The starting design was a 73-residue helical minibinder that lay with its first, second and fourth helices against a helical stretch of its target, an HD domain-containing protein from Bacteriovoracales. All structures and binding outcomes described here were predicted by a computer model, and none was measured in the laboratory.

Target sequence: MNTIKPPHKCGVIKSLIKYDLKETIYRSKMALTRRSASYINSVEWSIPKSEKVQNIIALADKLYDGPLFNHGIRSYAFGKILMSLNDEKVDNEVFFIGSLLHDLGLIKDCTGTTFELVGADDACAHCKDILTPRQLDIIHEMILLHGAIGHAENKSNELKYLHYGAGVDVADLWSHRLNEKNYSEVYAKYPSQGHIPYMIDLLKKRMNENPNMYLSTVINLGFLGKMKSKERS

Starting binder sequence: SEEEREEEEEVERKVLKFLSEKYPDVDAIFNIDGSDPEVQKLFKYLLKHIKKFSKNELVFRLMALLIIIILSN

Predicted complex (target, then binder):
Amino acid sequence: MNTIKPPHKCGVIKSLIKYDLKETIYRSKMALTRRSASYINSVEWSIPKSEKVQNIIALADKLYDGPLFNHGIRSYAFGKILMSLNDEKVDNEVFFIGSLLHDLGLIKDCTGTTFELVGADDACAHCKDILTPRQLDIIHEMILLHGAIGHAENKSNELKYLHYGAGVDVADLWSHRLNEKNYSEVYAKYPSQGHIPYMIDLLKKRMNENPNMYLSTVINLGFLGKMKSKERS
Amino acid sequence: SEEEREEEEEVERKVLKFLSEKYPDVDAIFNIDGSDPEVQKLFKYLLKHIKKFSKNELVFRLMALLIIIILSN
């Protein structure tokens, strides 16, 4: 079982300071050189075409009852854009499926466990007859760790770029690394549908069910403020 | 003003140059030795400019980090 233990408050604070400094350095370098992020053609974040992907899209459409469907696709899209900018690669079908299904645990009762683990187990259960054991292991890790600020960057590219893409979509983490046209195009194609307040409500429910989950510590230290700042923008 | 913007950019350039020369990986910044004379020079430089550029994110974030590092020594 590869669950992340609830972090000490100091460890989360250090991770947030590290993020802020790293991204501030990036913004300063771009501003000083008068550069902006390259535009990435929409073909790079197109949905993979296969029967298994279409079946998973149909499944997710039935399971999600609100903005989480588009959130999953936008997480994929932002992740694909960021990996193109960094010249990195993933298994596209695994990355799409893991990204689309990554929040299944948010809509389920997670008493006694974490929504990340429930979601990871659920996604793998739905995919066990269509993906290889290795692909299932990747998806399980993606979903289990997708919110692990400070930890997700040192694992598979599938996890790394889901973490980045979901971070863009939920809290505008790393949004400044995207060309503005790419950012607006993703939202034009996959509208928000009020995803921020919807997801805040779900996260609060999951926190009430398990106050010791990793994200409870992160939310209590101000991550909710970043989500609300994005909603108002 | 344009003069203030250019001064602010020069501060940013000097800070970024120092960081890239001494700490090419941002993770290394969290292991900075607060007693290092070069770190003390950087801290004094930031102190000189913080009053005028306190809203500059690079100056503010790095100043906050260096205060933490120096107090922990």

On the binder's first helix, E9, E12 and R13 gathered around target L32, while L16 lay against target I25, S28 and K29, and L19 also met I25. From the second helix, V26 touched target K22, I29 rested on target L21, and F30 covered target I17 and K18. The fourth helix set L58 against target T24. Salt bridges accompanied this packing, joining binder E9, D27, E57 and R61 to target R34, K18, R27 and D20, respectively. This design served as the initial running best.

The first mutant, R13M in the first helix, scored below the starting design. The arginine had leaned on target L32, and methionine might seem a natural partner for a leucine, yet the mutant could not be placed on the target with confidence. The old contact does not explain the loss, although arginine may have helped by offsetting the many glutamates of its own helix.

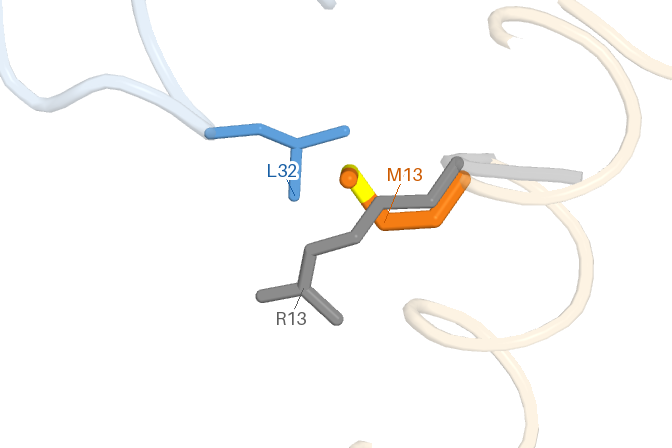
R13M is shown beside target L32, with the old side chain in gray, the new one in orange and the target in blue. Dashes in these pictures mark polar contacts in a single prediction; some don't hold up in repeat predictions, and the text doesn't count them.

E9H/D27N, which altered the first and second helices, scored far below the starting design. Binder E9 had paired with target R34, and binder D27 with target K18. Histidine and asparagine can form hydrogen bonds but carry no negative charge, and no reliable binding arrangement emerged. The loss of charge pairing was a likely cause, though the damage could not be divided between the changes.

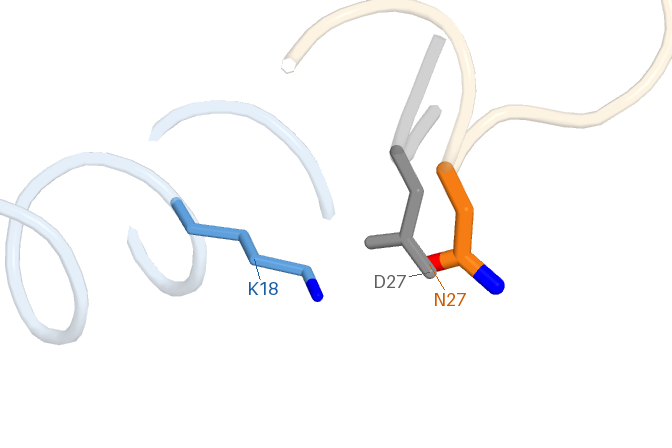
D27N is shown with target K18, the mutant laid onto the earlier design's pose.

With I29V, in the second helix, the design scored far below the running best. Isoleucine had made a hydrophobic contact with target L21. Valine keeps the branched, nonpolar character but is a carbon smaller, and with it the binder's position became uncertain. The contact may have depended on the full reach of isoleucine.

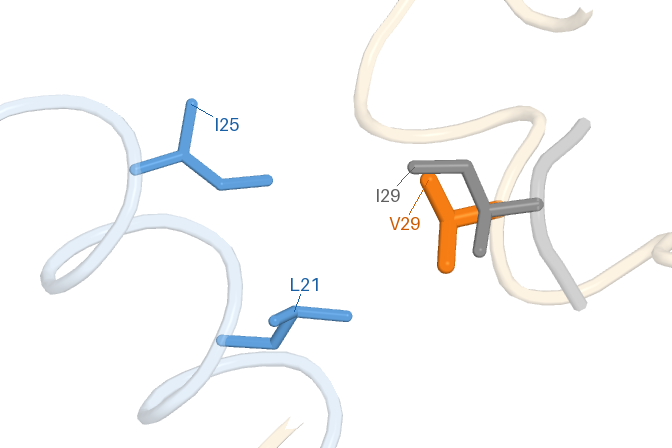
I29V is shown near target L21 and I25.

F30W, at the neighbouring position, also scored far below the starting design. The phenylalanine ring had lain over target I17 and K18, a lysine whose long hydrocarbon stem offers a surface for packing. The tryptophan mutant gave no dependable complex, so a clash could only be inferred, but its larger double ring was plausibly too bulky for the site.

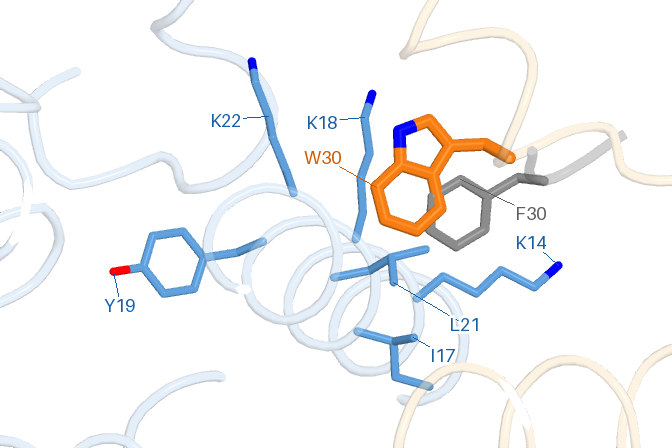
F30W is overlaid on the earlier design's pose, among target K14, I17, K18, Y19, L21 and K22.

In the fourth helix, E57S scored far below the running best. Glutamate had formed a salt bridge with target R27, which the short, neutral serine could not reproduce, and the prediction no longer settled on a placement. Serine also favors helices less than glutamate does, so the result alone could not distinguish a need for charge from a need for size or helical stability.

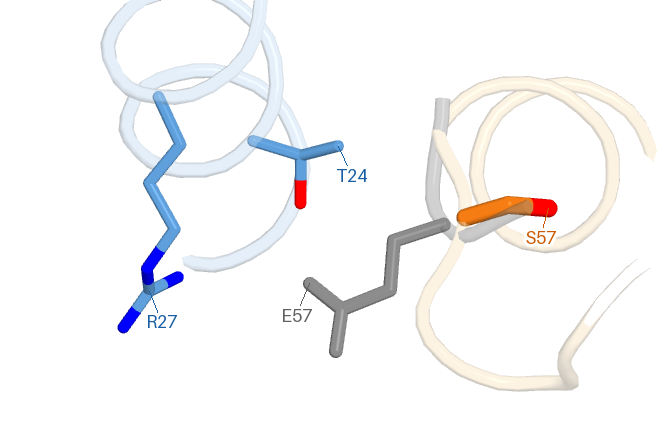
E57S is shown with target T24 and R27.

The mutant R61L, a turn farther along that helix, scored far below the starting design. Arginine had both rested against target D20 and paired with its charge. Leucine offers a carboxylate neither a countercharge nor a hydrogen bond, which probably explains why no convincing complex was found.

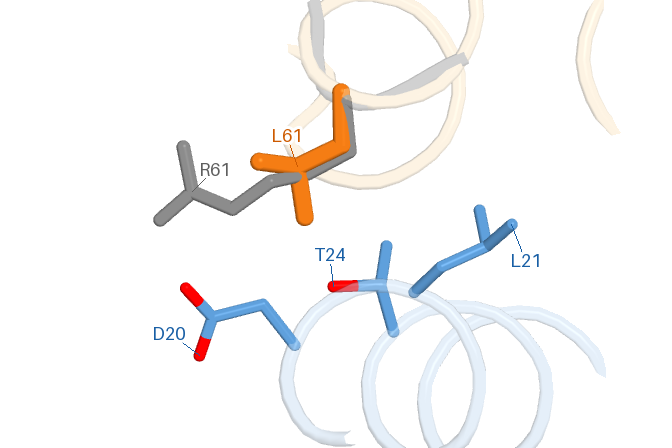
R61L is laid onto the earlier design's pose beside target D20, L21 and T24.

E9L/R61Y scored below the running best. Leucine could in principle have preserved the packing of binder E9 on target L32, but not its salt bridge to target R34, and tyrosine removed the positive charge facing target D20. The binding geometry was again unresolved. The setback was smaller than with R61L, for reasons the contacts did not reveal.

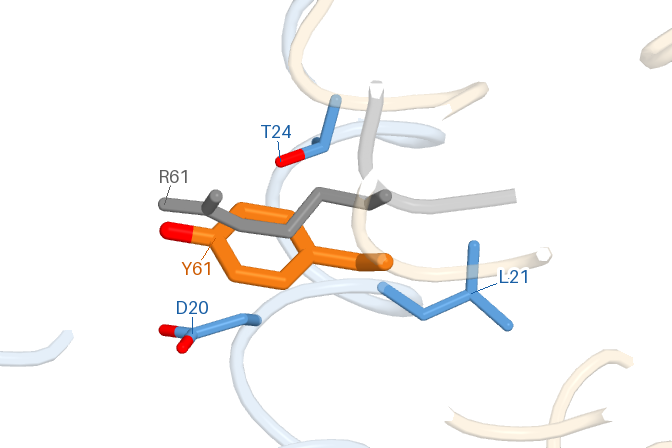
R61Y is shown with target D20, L21 and T24.

D27Q, in the second helix, left the design scoring far below the running best. Aspartate had formed a salt bridge with target K18, and with the longer, neutral glutamine the binder had no well-defined seat. Because this change came alone, it gave clearer evidence than E9H/D27N that an amide was a poor substitute here, most likely for want of the negative charge.

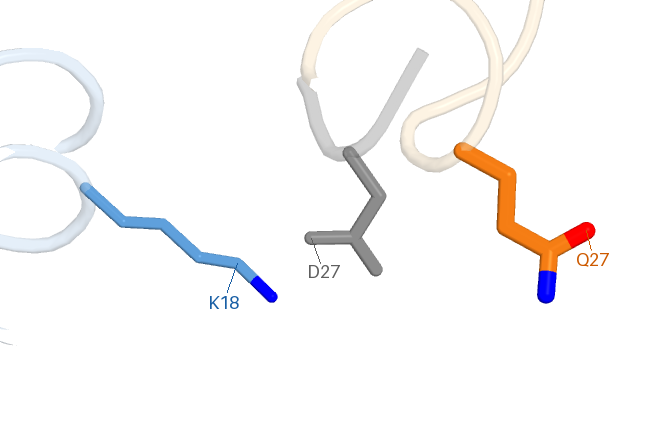
D27Q is superimposed on the earlier design's pose next to target K18.

The fourth-helix pair L58I/L62A scored far below the starting design. Binder L58 had packed against target T24, whereas binder L62 had only grazed target L21. Isoleucine moves the side-chain branch next to the backbone, and alanine removes most of a leucine's bulk. Either could have disturbed the interface or the binder's own core, and the mutant yielded no trustworthy placement from which to judge.

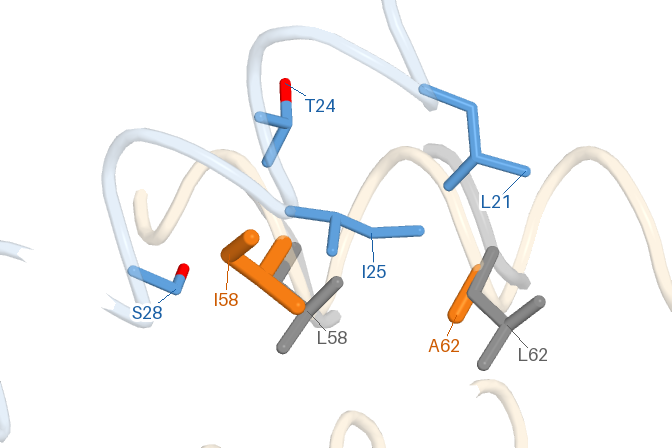
L58I/L62A is laid onto the earlier design's pose, with target L21, T24, I25 and S28.

R61K scored above the starting design and became the running best. Lysine kept the salt bridge to target D20 and added packing and a hydrogen bond with target T24. Elsewhere, binder V26 gained contact with target K18. The lysine also lay near the like charge of target R27, a potential repulsion that did not cancel the gain. Its compact amino group may have fitted between D20 and T24 more easily than the broad head of arginine.

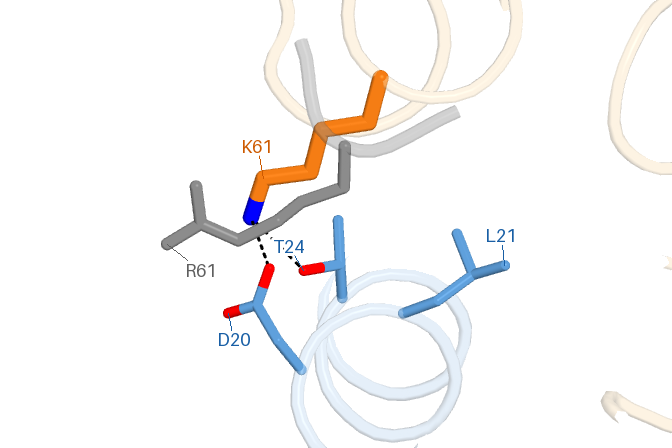
R61K is shown beside target D20, L21 and T24.

At the same position, K61S scored far below the new running best. Serine has a hydroxyl for hydrogen bonding, but lacks the length and charge with which lysine had engaged target D20 and T24, and the predicted complex became unreliable. Together with the leucine and tyrosine mutants, this suggested that the site called for a long, positively charged side chain. K61 was retained.

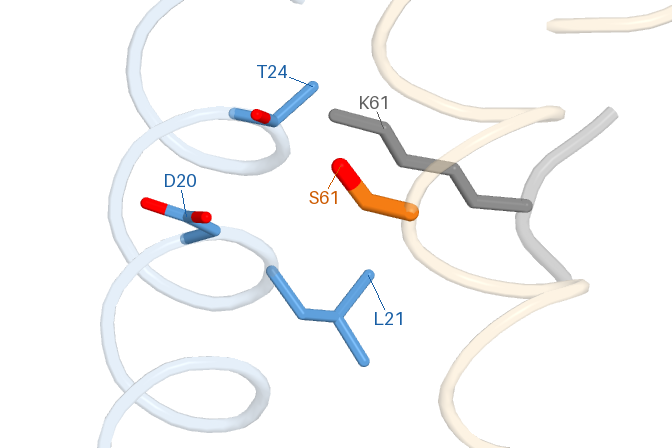
K61S is shown with target D20, L21 and T24.

E12M/K52R, in the first and third helices, scored above the running best, and both changes were carried forward. In the preceding best design, binder E12 had touched target L32 and formed a hydrogen bond with target S28. Methionine gave up that bond and packed against both residues, as suits a flexible, nonpolar chain beside a leucine. Binder position 52 made no consistent contact with the target as either lysine or arginine. The visible difference at the interface thus lay at position 12, but neither change was tested alone, so the gain belonged to the pair.

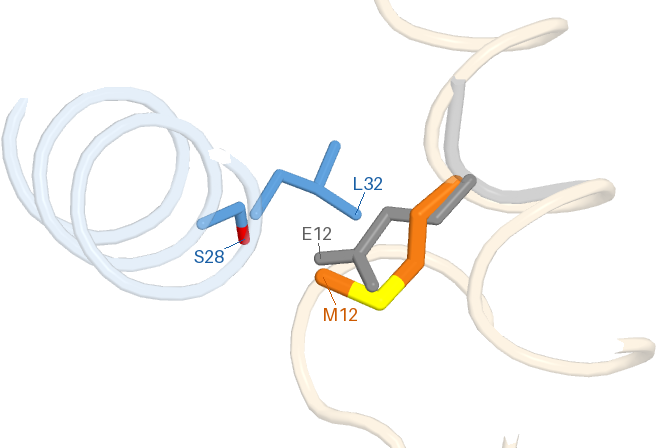
E12M is shown against target S28 and L32.

The mutant E57L scored about level with the running best and was not kept. Glutamate had contacted target T24 and bridged to target R27, whereas leucine found no lasting partner. Other contacts of the fourth helix shifted: binder L58 moved from target S28 to R27, L62 met target T24, and L65 met target D20. Binder K61 lost its hydrogen bond to target T24 but also its closeness to the charge of R27. The salt bridge at position 57 therefore appeared dispensable in this background. Leucine may have supported the helix better than serine had, although the two were tried in different designs.

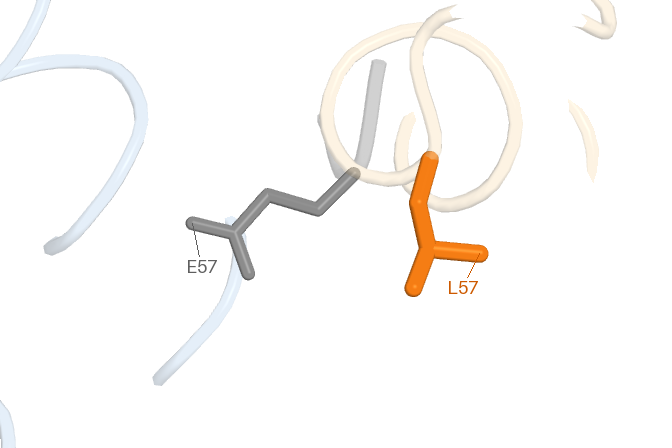
E57L is shown with the old binder laid onto the new pose and no target residue close enough to be drawn.

L19H/I29R scored far below the running best. Binder L19 and I29 had covered target I25 and L21, which form a hydrophobic patch on adjacent helical turns. With a polar histidine and a charged arginine in their place, the binder could not be docked with any certainty. Burying such groups against nonpolar side chains would be expected to weaken binding, though their separate costs remained unknown.

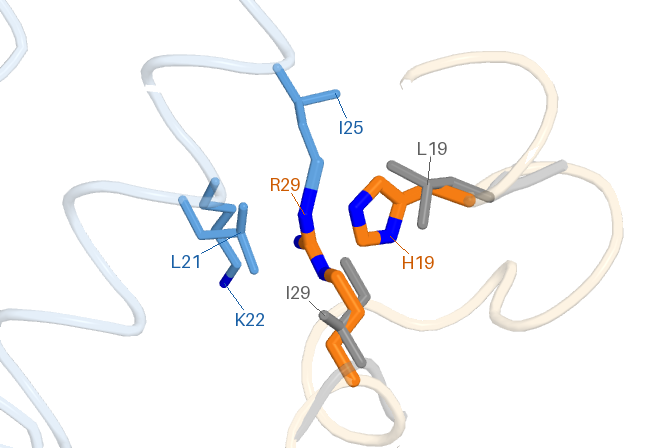
L19H/I29R is shown near target L21, K22 and I25.

The combination E9Y/F30D likewise scored far below the running best. Tyrosine removed the charge that had paired with target R34. Aspartate put a short, charged group where phenylalanine had spread over target K14, I17 and K18. Those lysines might have attracted an acid, but no credible complex resulted. Lost cover for I17, the lost salt bridge, or both could have been responsible.

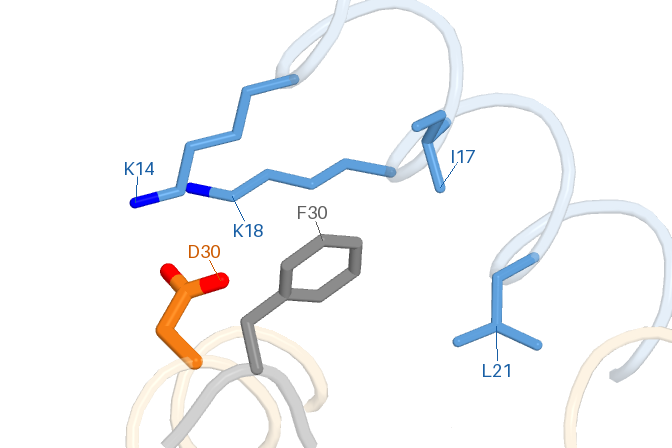
F30D is overlaid on the earlier design's pose, with target K14, I17, K18 and L21.

F30M scored above the running best and was adopted. Methionine remained against target I17 and K18 while giving up the ring's contact with target K14. Around it, binder L16 replaced L19 on target I25, V26 gained target K22, L58 exchanged target S28 for R27, and E57 ceased to pack against target T24. A pliable nonpolar chain may have let the helices settle more comfortably, a reading consistent with the poor results of bulky tryptophan and of the mutant containing aspartate.

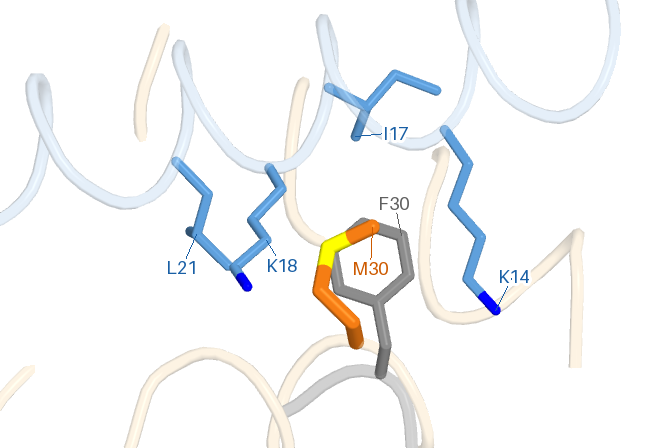
F30M is shown among target K14, I17, K18 and L21.

The best design overall carried E12M/F30M/K52R/R61K. It scored far above the starting design, and its interface was predicted with confidence.

Final binder sequence: SEEEREEEEEVMRKVLKFLSEKYPDVDAIMNIDGSDPEVQKLFKYLLKHIKRFSKNELVFKLMALLIIIILSN

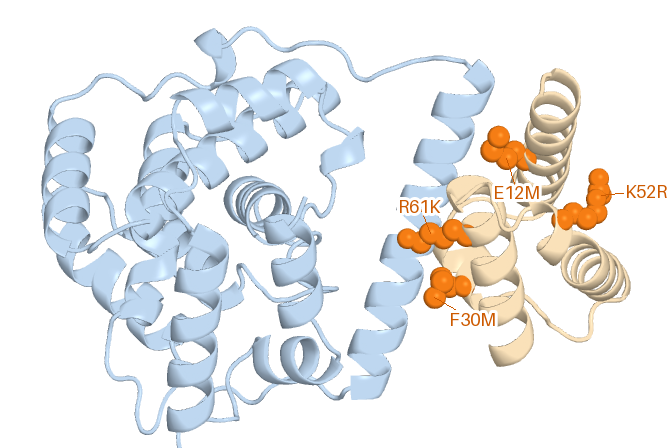
The whole final complex is shown with the target in pale blue, the binder in pale orange and the side chains that differ from the start as orange spheres.

For this target, the predictions favored nonpolar cover along I17, L21, I25 and L32, with complementary charges alongside. On the binder's second helix, that meant isoleucine at 29 against target L21 and flexible methionine at 30 against target I17 and K18. On the first, L16 covered target I25, and methionine at 12, introduced together with arginine at 52, met target S28 and L32. The best-supported charge preferences were aspartate at binder 27 for target K18 and a long cation at binder 61 for target D20, with lysine preferred to arginine. Binder R13 was better left in place than changed to methionine. Keeping binder E9 opposite target R34 and the leucines at 19, 58 and 62 also appeared prudent, although these were changed only in pairs. Binder position 57 accepted leucine in place of glutamate, but fared badly with serine. The predictions argued against neutralizing the partners of target K18 and D20, shortening the side chain over target L21, enlarging the ring over target I17, and bringing polar or charged groups onto the hydrophobic patch.